# Editing an antibody Fv against a ribbon-helix-helix antitoxin

The target was a ribbon-helix-helix domain protein from Neisseriaceae, the antitoxin component of a toxin-antitoxin system. The binding site covered a helical surface rich in charged side chains, together with the N-terminal loop.

Target sequence, possibly one domain of the protein: MSKRTSITERLKKSRNRQTRLNFAHEWADRWEDEYVTLIERLKRAVAAQDDGRIAELFGDLGGLNRPKFAALHNVIDELDTPTRELED

Starting Fv: VH: QVQLVQSGAEVKKPGASVKVSCKASGYTFTDRLRHWVRQAPGQGLEWMGYINLNRGYAKYAQNFQDRVTMTRDTSISTAYMELSRLRSDDTAVYYCARGPGKSGGQFIMGYWGQGTTVTVSS VL: DIVMSQSPSSLSASVGDRVTITCKSSQSIYDDDSDKNYLAWYQQKPGKSPKLLIYWANTLQSGVPDRFSGSGSGTDFTLTISSLQPEDFATYYCQQSYGDITFGQGTKLEIK

Computed backbone of the complex, before any changes:
Amino acid sequence: MSKRTSITERLKKSRNRQTRLNFAHEWADRWEDEYVTLIERLKRAVAAQDDGRIAELFGDLGGLNRPKFAALHNVIDELDTPTRELED
Amino acid sequence: QVQLVQSGAEVKKPGASVKVSCKASGYTFTDRLRHWVRQAPGQGLEWMGYINLNRGYAKYAQNFQDRVTMTRDTSISTAYMELSRLRSDDTAVYYCARGPGKSGGQFIMGYWGQGTTVTVSS
Amino acid sequence: DIVMSQSPSSLSASVGDRVTITCKSSQSIYDDDSDKNYLAWYQQKPGKSPKLLIYWANTLQSGVPDRFSGSGSGTDFTLTISSLQPEDFATYYCQQSYGDITFGQGTKLEIK
């Protein structure tokens, strides 16, 4: 299985606001790269009129987006707790 | 036509700093990250970090975190890497690099600058 | 950091030979969510910048001859040159991007 620590787990372990923002930036850089890759594949499938591949890629895109939106909410919630990172 | 053009060779003394520039030519919507990689004489490749050109966020390799600063000036399409408190073992060729020119793969180095030789000696 | 170990360190071969170079990571660089192995292969000639050959373990970069191929998954990866050409004598590096980027130590391919 994947050994990469999730953004949610990294944020729970961080007490420093700037460190949390850095984790969010790294996560966003990785997520943008995956999202752009799927969009390029979808563009090619649409150009080829490959309906089966189009349906498969929409499924992949949904699978990518659901966990990322959940992680985004957790990041927002952690950053909206202004005293937590200053209180050890 | 993607091209990364780096600043010229530098000779520095120990304790000084060096700032290498990397100017991009050729327009691309997919160019989001600029990586920096160095290579000591006769040695392999060592990743130093990247900067996100849009957000300005930089991620540094652990070994360089205390001494490296990466910045960019979007008005002239130029990224910079500054290494401080130079030592003789910082003598190397320093490269900038970007993704392969397609929309994905920004953590793969598809295009490289010509390299900048930095020599650190007393 | 994820350590990348290449084998062999150097190798002598003749034009026309089939050549294999291996790369082993200290931990898996396969990601279930994206279904990718975050491995790339580069070629570097003396005095020149590296050139990307293969990414995501087995995807050939545009403009790279199809005599180059990549295989493997998880921790064990192979670069294969099916019929060696004079211009293929160079040093080859693997690279992972699963974590903070690291390179293998290189494999020098020399003319026999």

Binder residues carry H: for the heavy chain or L: for the light chain, and target residues have no prefix. Numbering is sequential along each chain. All structures and outcomes were computed from models of the interface, not measured.

In the starting model, CDR-H2 faced N22, H25, E26 and D29, while CDR-H3 followed the helix from D29 to E40. The light chain met the N-terminus, R30, E34 and T37. Each mutant was compared with the current lead, initially this Fv.

## H:S103T

H:S103T was predicted to leave binding about the same and was not kept. This CDR-H3 serine lay against V36 and E40 and hydrogen-bonded to the latter, whereas threonine only grazed T37 and E40. The serine's hydrogen bond therefore seemed to contribute little.

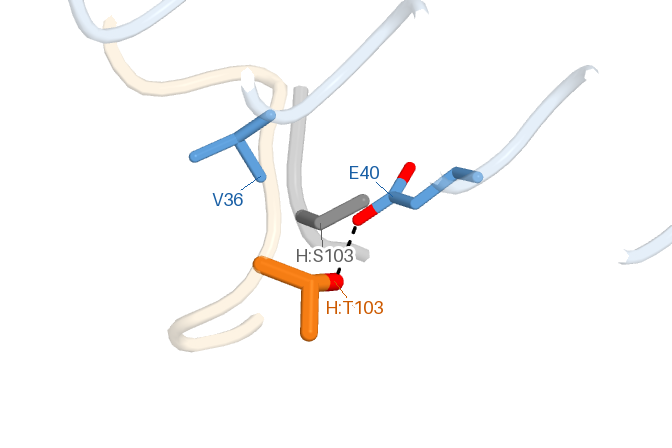
H:S103T, with the old side chain in gray, the new one in orange and target residues V36 and E40 in blue. In every panel, a dashed line is a polar contact in that particular model; the text follows the consensus of the predictions, so the two can differ.

## H:G104Y

H:G104Y was expected neither to help nor to hurt, so the starting Fv remained the current lead. Glycine had only brushed the helix, while tyrosine rested against V36, T37, E40 and R44 and hydrogen-bonded to R44. H:R32 also gained packing with E32. However, H:R55 lost its salt bridge to E32 and H:S103 its packing with E40, which may have offset the gains.

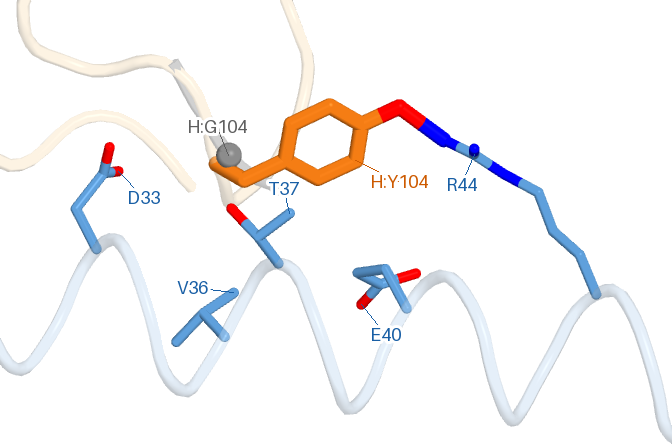
H:G104Y beside target residues D33, V36, T37, E40 and R44.

## H:F107Q

The H:F107Q mutant was predicted to impair binding and was discarded. The phenylalanine ring in CDR-H3 had lain against D29 and R30, whose side chains offer nonpolar carbons beneath their charged tips. Flexible, polar glutamine probably covered that surface less well, although the mutant could not be placed reliably on the target.

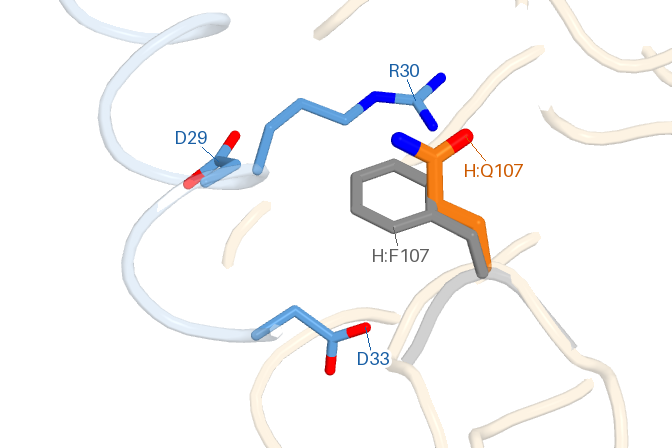
H:F107Q laid onto the earlier design's pose, near target residues D29, R30 and D33.

## L:K36I

In CDR-L1, L:K36I was predicted to improve binding, and this mutant became the current lead. Lysine had formed a salt bridge with E34 but sat close to the positive charge of R41. Isoleucine instead nestled against T37 and R41, the backbone of L:S34 gained a hydrogen bond to R41, and H:F107 gained packing with D33.

Relief of repulsion and better packing apparently outweighed the losses, which also included the H:R55 salt bridge to E32 and the hydrogen bonds from L:Y38 to E34 and H:G105 to D33.

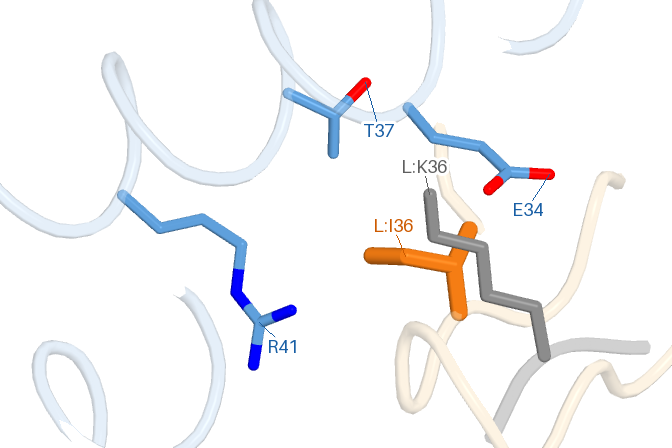
L:K36I with target residues E34, T37 and R41.

## L:Q27T

Predicted binding was essentially unchanged by L:Q27T, which was set aside. Glutamine only skimmed S2, and threonine made no consistent contact, as suits a peripheral position. A salt bridge between L:D35 and R41 also disappeared without evident cost.

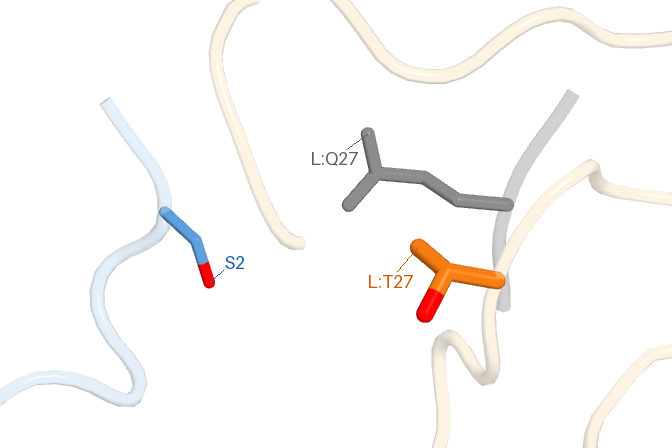
L:Q27T near target residue S2.

## L:S97Y

L:S97Y was expected to hurt, so serine stayed. This CDR-L3 residue hydrogen-bonded to R4 and R30 through its backbone. A bulky ring may have disturbed the loop shape behind those bonds, but the mutant's modelled position was too uncertain to tell.

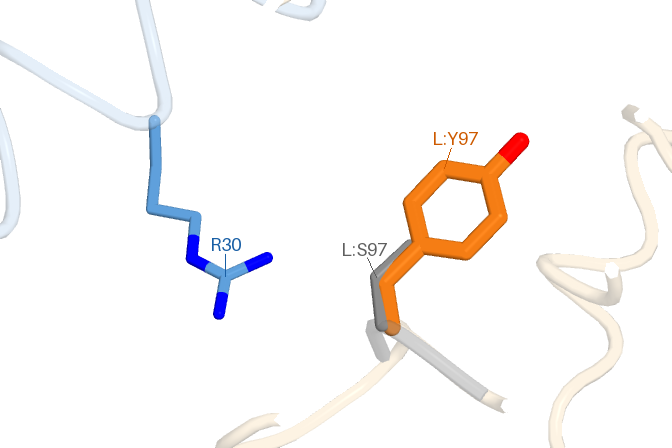
L:S97Y superimposed on the earlier design's pose, beside target residue R30.

## H:G104Y on the L:K36I background

With L:K36I present, H:G104Y was predicted to improve binding greatly and joined the current lead. Where glycine had scarcely reached V36, tyrosine leaned on E40 and hydrogen-bonded to R44, and neighboring H:S103 gained packing with V36. Tyrosine suits such a surface because its ring can cover side-chain carbons while its hydroxyl reaches a polar group.

The R44 bond had also formed when this edit was neutral, so it could not alone explain the gain. One possibility is that the H:R55 salt bridge to E32, already absent from the current lead, was no longer a price to pay.

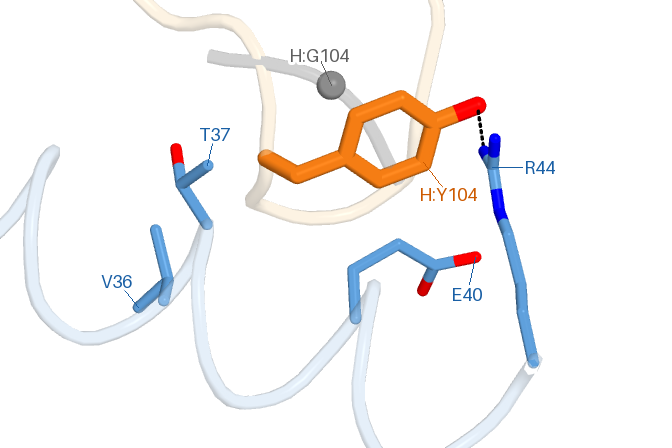
H:G104Y among target residues V36, T37, E40 and R44.

## H:R55Y/H:Y104G

Together, H:R55Y/H:Y104G were predicted to impair binding, and neither was kept. Arginine in CDR-H2 had hydrogen-bonded to H25 and paired with the charge of D29, whereas its replacement found no lasting partner. Glycine at H:104 made a backbone hydrogen bond to E40 but gave up the ring's packing and the bond to R44. Either edit could have contributed, and a new salt bridge from H:R32 to D33 did not compensate.

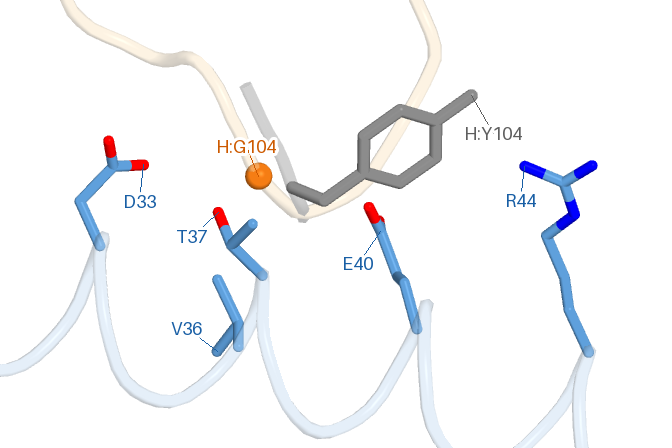
H:Y104G with target residues D33, V36, T37, E40 and R44.

## H:Y104T

The single edit H:Y104T was expected to hurt, and tyrosine was retained. Threonine still touched E40 but made no bond to R44, suggesting that this position rewarded a longer reach and a broader surface.

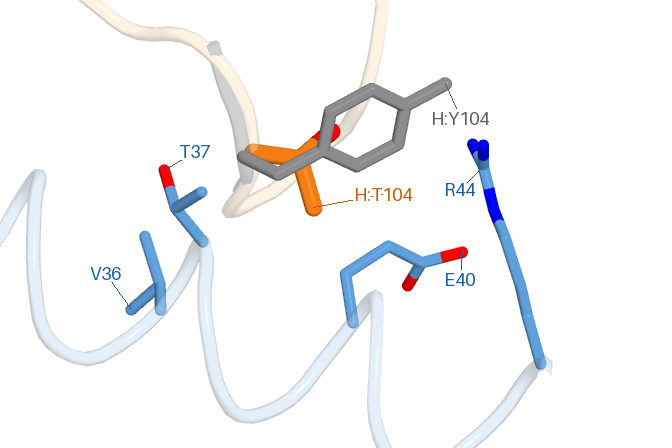
H:Y104T facing target residues V36, T37, E40 and R44.

## L:D100G

In CDR-L3, L:D100G was predicted to impair binding and was dropped. The edit removed a negative charge near E26, which might have seemed favorable. Glycine formed a backbone hydrogen bond to R30, but L:G99 lost its own. These contacts did not explain the result, though added loop flexibility might.

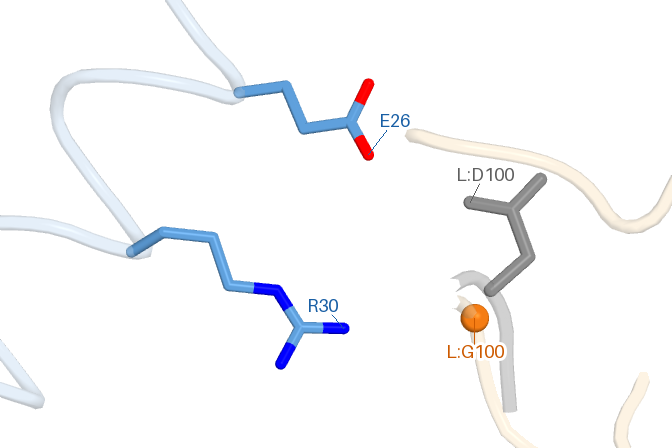
L:D100G near target residues E26 and R30.

## H:S103T/H:Y104P

The pair H:S103T/H:Y104P was expected to hurt, leaving the current lead in place. Threonine lost serine's contact with V36, and proline met E40 without bonding to R44. Loss of tyrosine was a plausible cause, given H:Y104T, but the threonine or proline's constraint on the backbone could also have mattered.

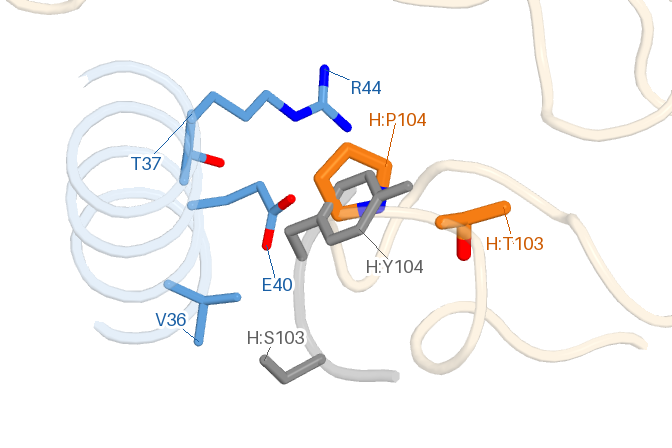
H:S103T/H:Y104P beside target residues V36, T37, E40 and R44.

## H:Q106E

H:Q106E was predicted to impair binding severely and was rejected. Glutamine had rested against D33 while its backbone hydrogen-bonded to that residue. Glutamate has nearly the same shape but would bring a negative charge beside the aspartate. Repulsion was the likely cause, although no dependable model of this complex emerged.

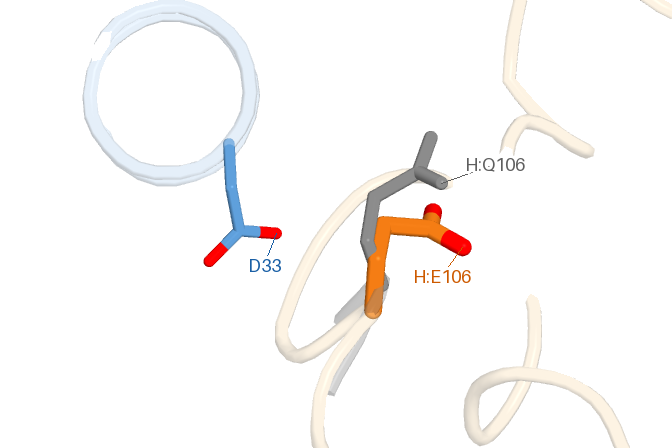
H:Q106E next to target residue D33.

## H:Y104E/H:F107K

Combining H:Y104E/H:F107K was expected to hurt badly, so both aromatic residues stayed. Tyrosine had engaged E40 and R44, and phenylalanine R30 and D33. The mutant's placement was unresolved, but each edit removed a ring and risked a like-charge encounter, glutamate with E40 and lysine with R30. Their effects could not be separated.

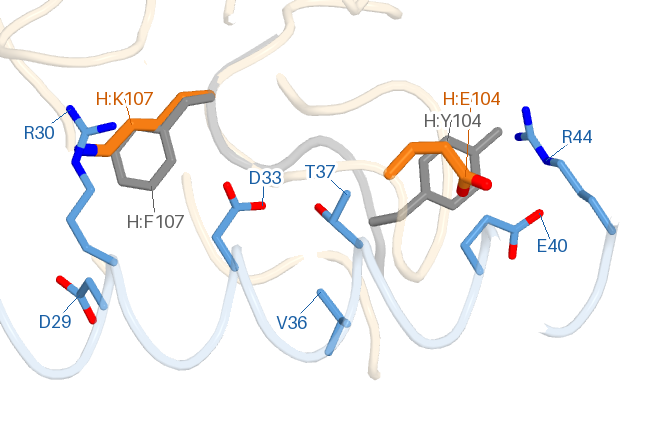
H:Y104E/H:F107K laid onto the earlier design's pose, with target residues including R30, D33, E40 and R44.

## L:D35R/L:Y98W

The light-chain pair L:D35R/L:Y98W was predicted to improve binding, and both edits entered the current lead. Aspartate in CDR-L1 had formed salt bridges with R41 and R53 but lay near the like charge of E56. Arginine changed partners, lying along E56 and forming salt bridges with E56 and D60.

In CDR-L3, tryptophan kept the backbone hydrogen bond to R4, extended the packing from R4 to S2 and K3, and hydrogen-bonded to S2. The backbone of L:S28 also gained a bond to S2. Charge matching, the larger ring or both could have been responsible, since neither edit was tried alone.

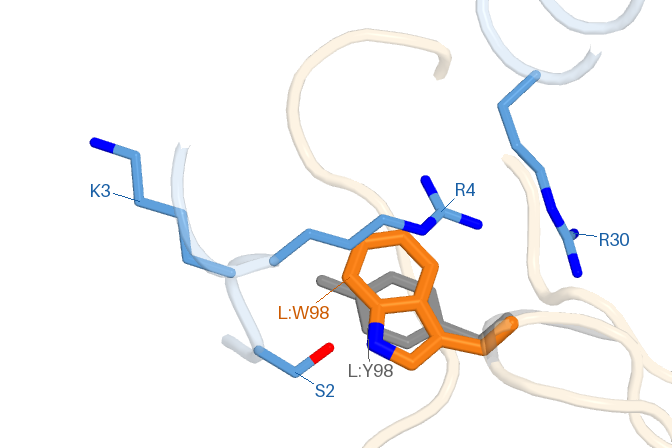
L:Y98W with target residues S2, K3, R4 and R30.

## H:S103T on the L:D35R/L:Y98W background

In this setting, H:S103T was expected to make little difference and was not adopted. Threonine sat against V36 just as serine had, so its extra methyl group seemed to add little. Elsewhere, L:D33 came near the like charge of E34.

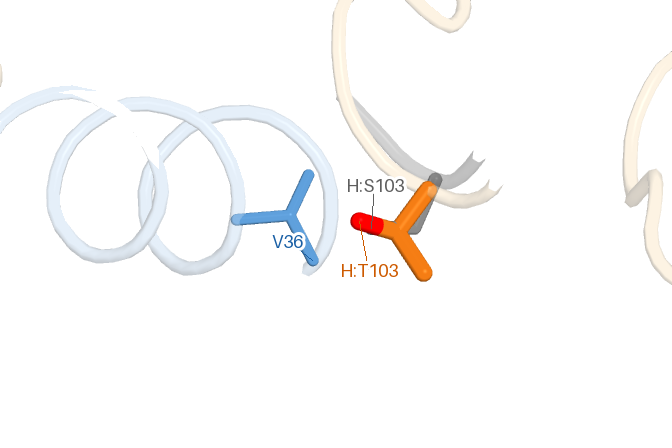
H:S103T beside target residue V36.

## The final design: H:G104Y/L:D35R/L:K36I/L:Y98W

The best design overall carried these four edits and was predicted to bind far better than the starting Fv. Its interface was modelled with moderate confidence.

Final Fv: VH: QVQLVQSGAEVKKPGASVKVSCKASGYTFTDRLRHWVRQAPGQGLEWMGYINLNRGYAKYAQNFQDRVTMTRDTSISTAYMELSRLRSDDTAVYYCARGPGKSYGQFIMGYWGQGTTVTVSS VL: DIVMSQSPSSLSASVGDRVTITCKSSQSIYDDDSRINYLAWYQQKPGKSPKLLIYWANTLQSGVPDRFSGSGSGTDFTLTISSLQPEDFATYYCQQSWGDITFGQGTKLEIK

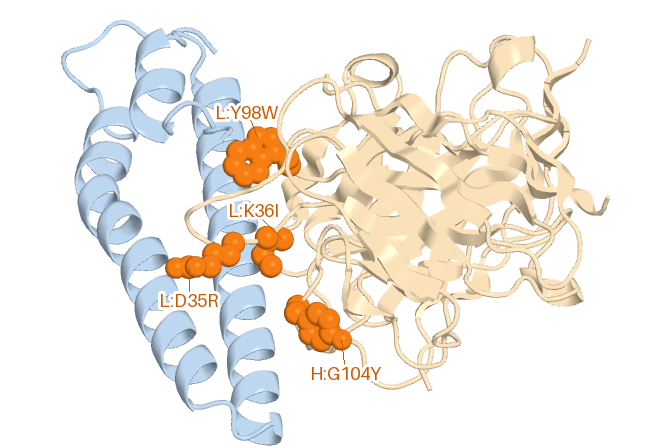
The whole final complex, with the target in pale blue, the binder in pale orange and side chains that differ from the start as orange spheres.

## What this target wants from a binder

Along the helix, the predictions favored uncharged, largely aromatic CDR-H3 contacts: tyrosine at H:104 reaching E40 and R44, glutamine at H:106 against D33, and phenylalanine at H:107 over R30 and D33. The tyrosine's benefit appeared only once L:K36I was present. In CDR-H2, H:Y50, H:N52, H:R55, H:Y57 and H:K59 supplied polar and positive partners for H25, E26 and D29, although none was edited alone.

In the light chain, the predictions favored a nonpolar side chain at L:36 beside T37 and R41. They also favored, as a pair, arginine at L:35 toward E56 and D60 and tryptophan at L:98 along the N-terminal loop.

The changes they disfavored were a negative charge at H:106, loss of the rings at H:104 and H:107, a bulky ring at L:97 and glycine at L:100.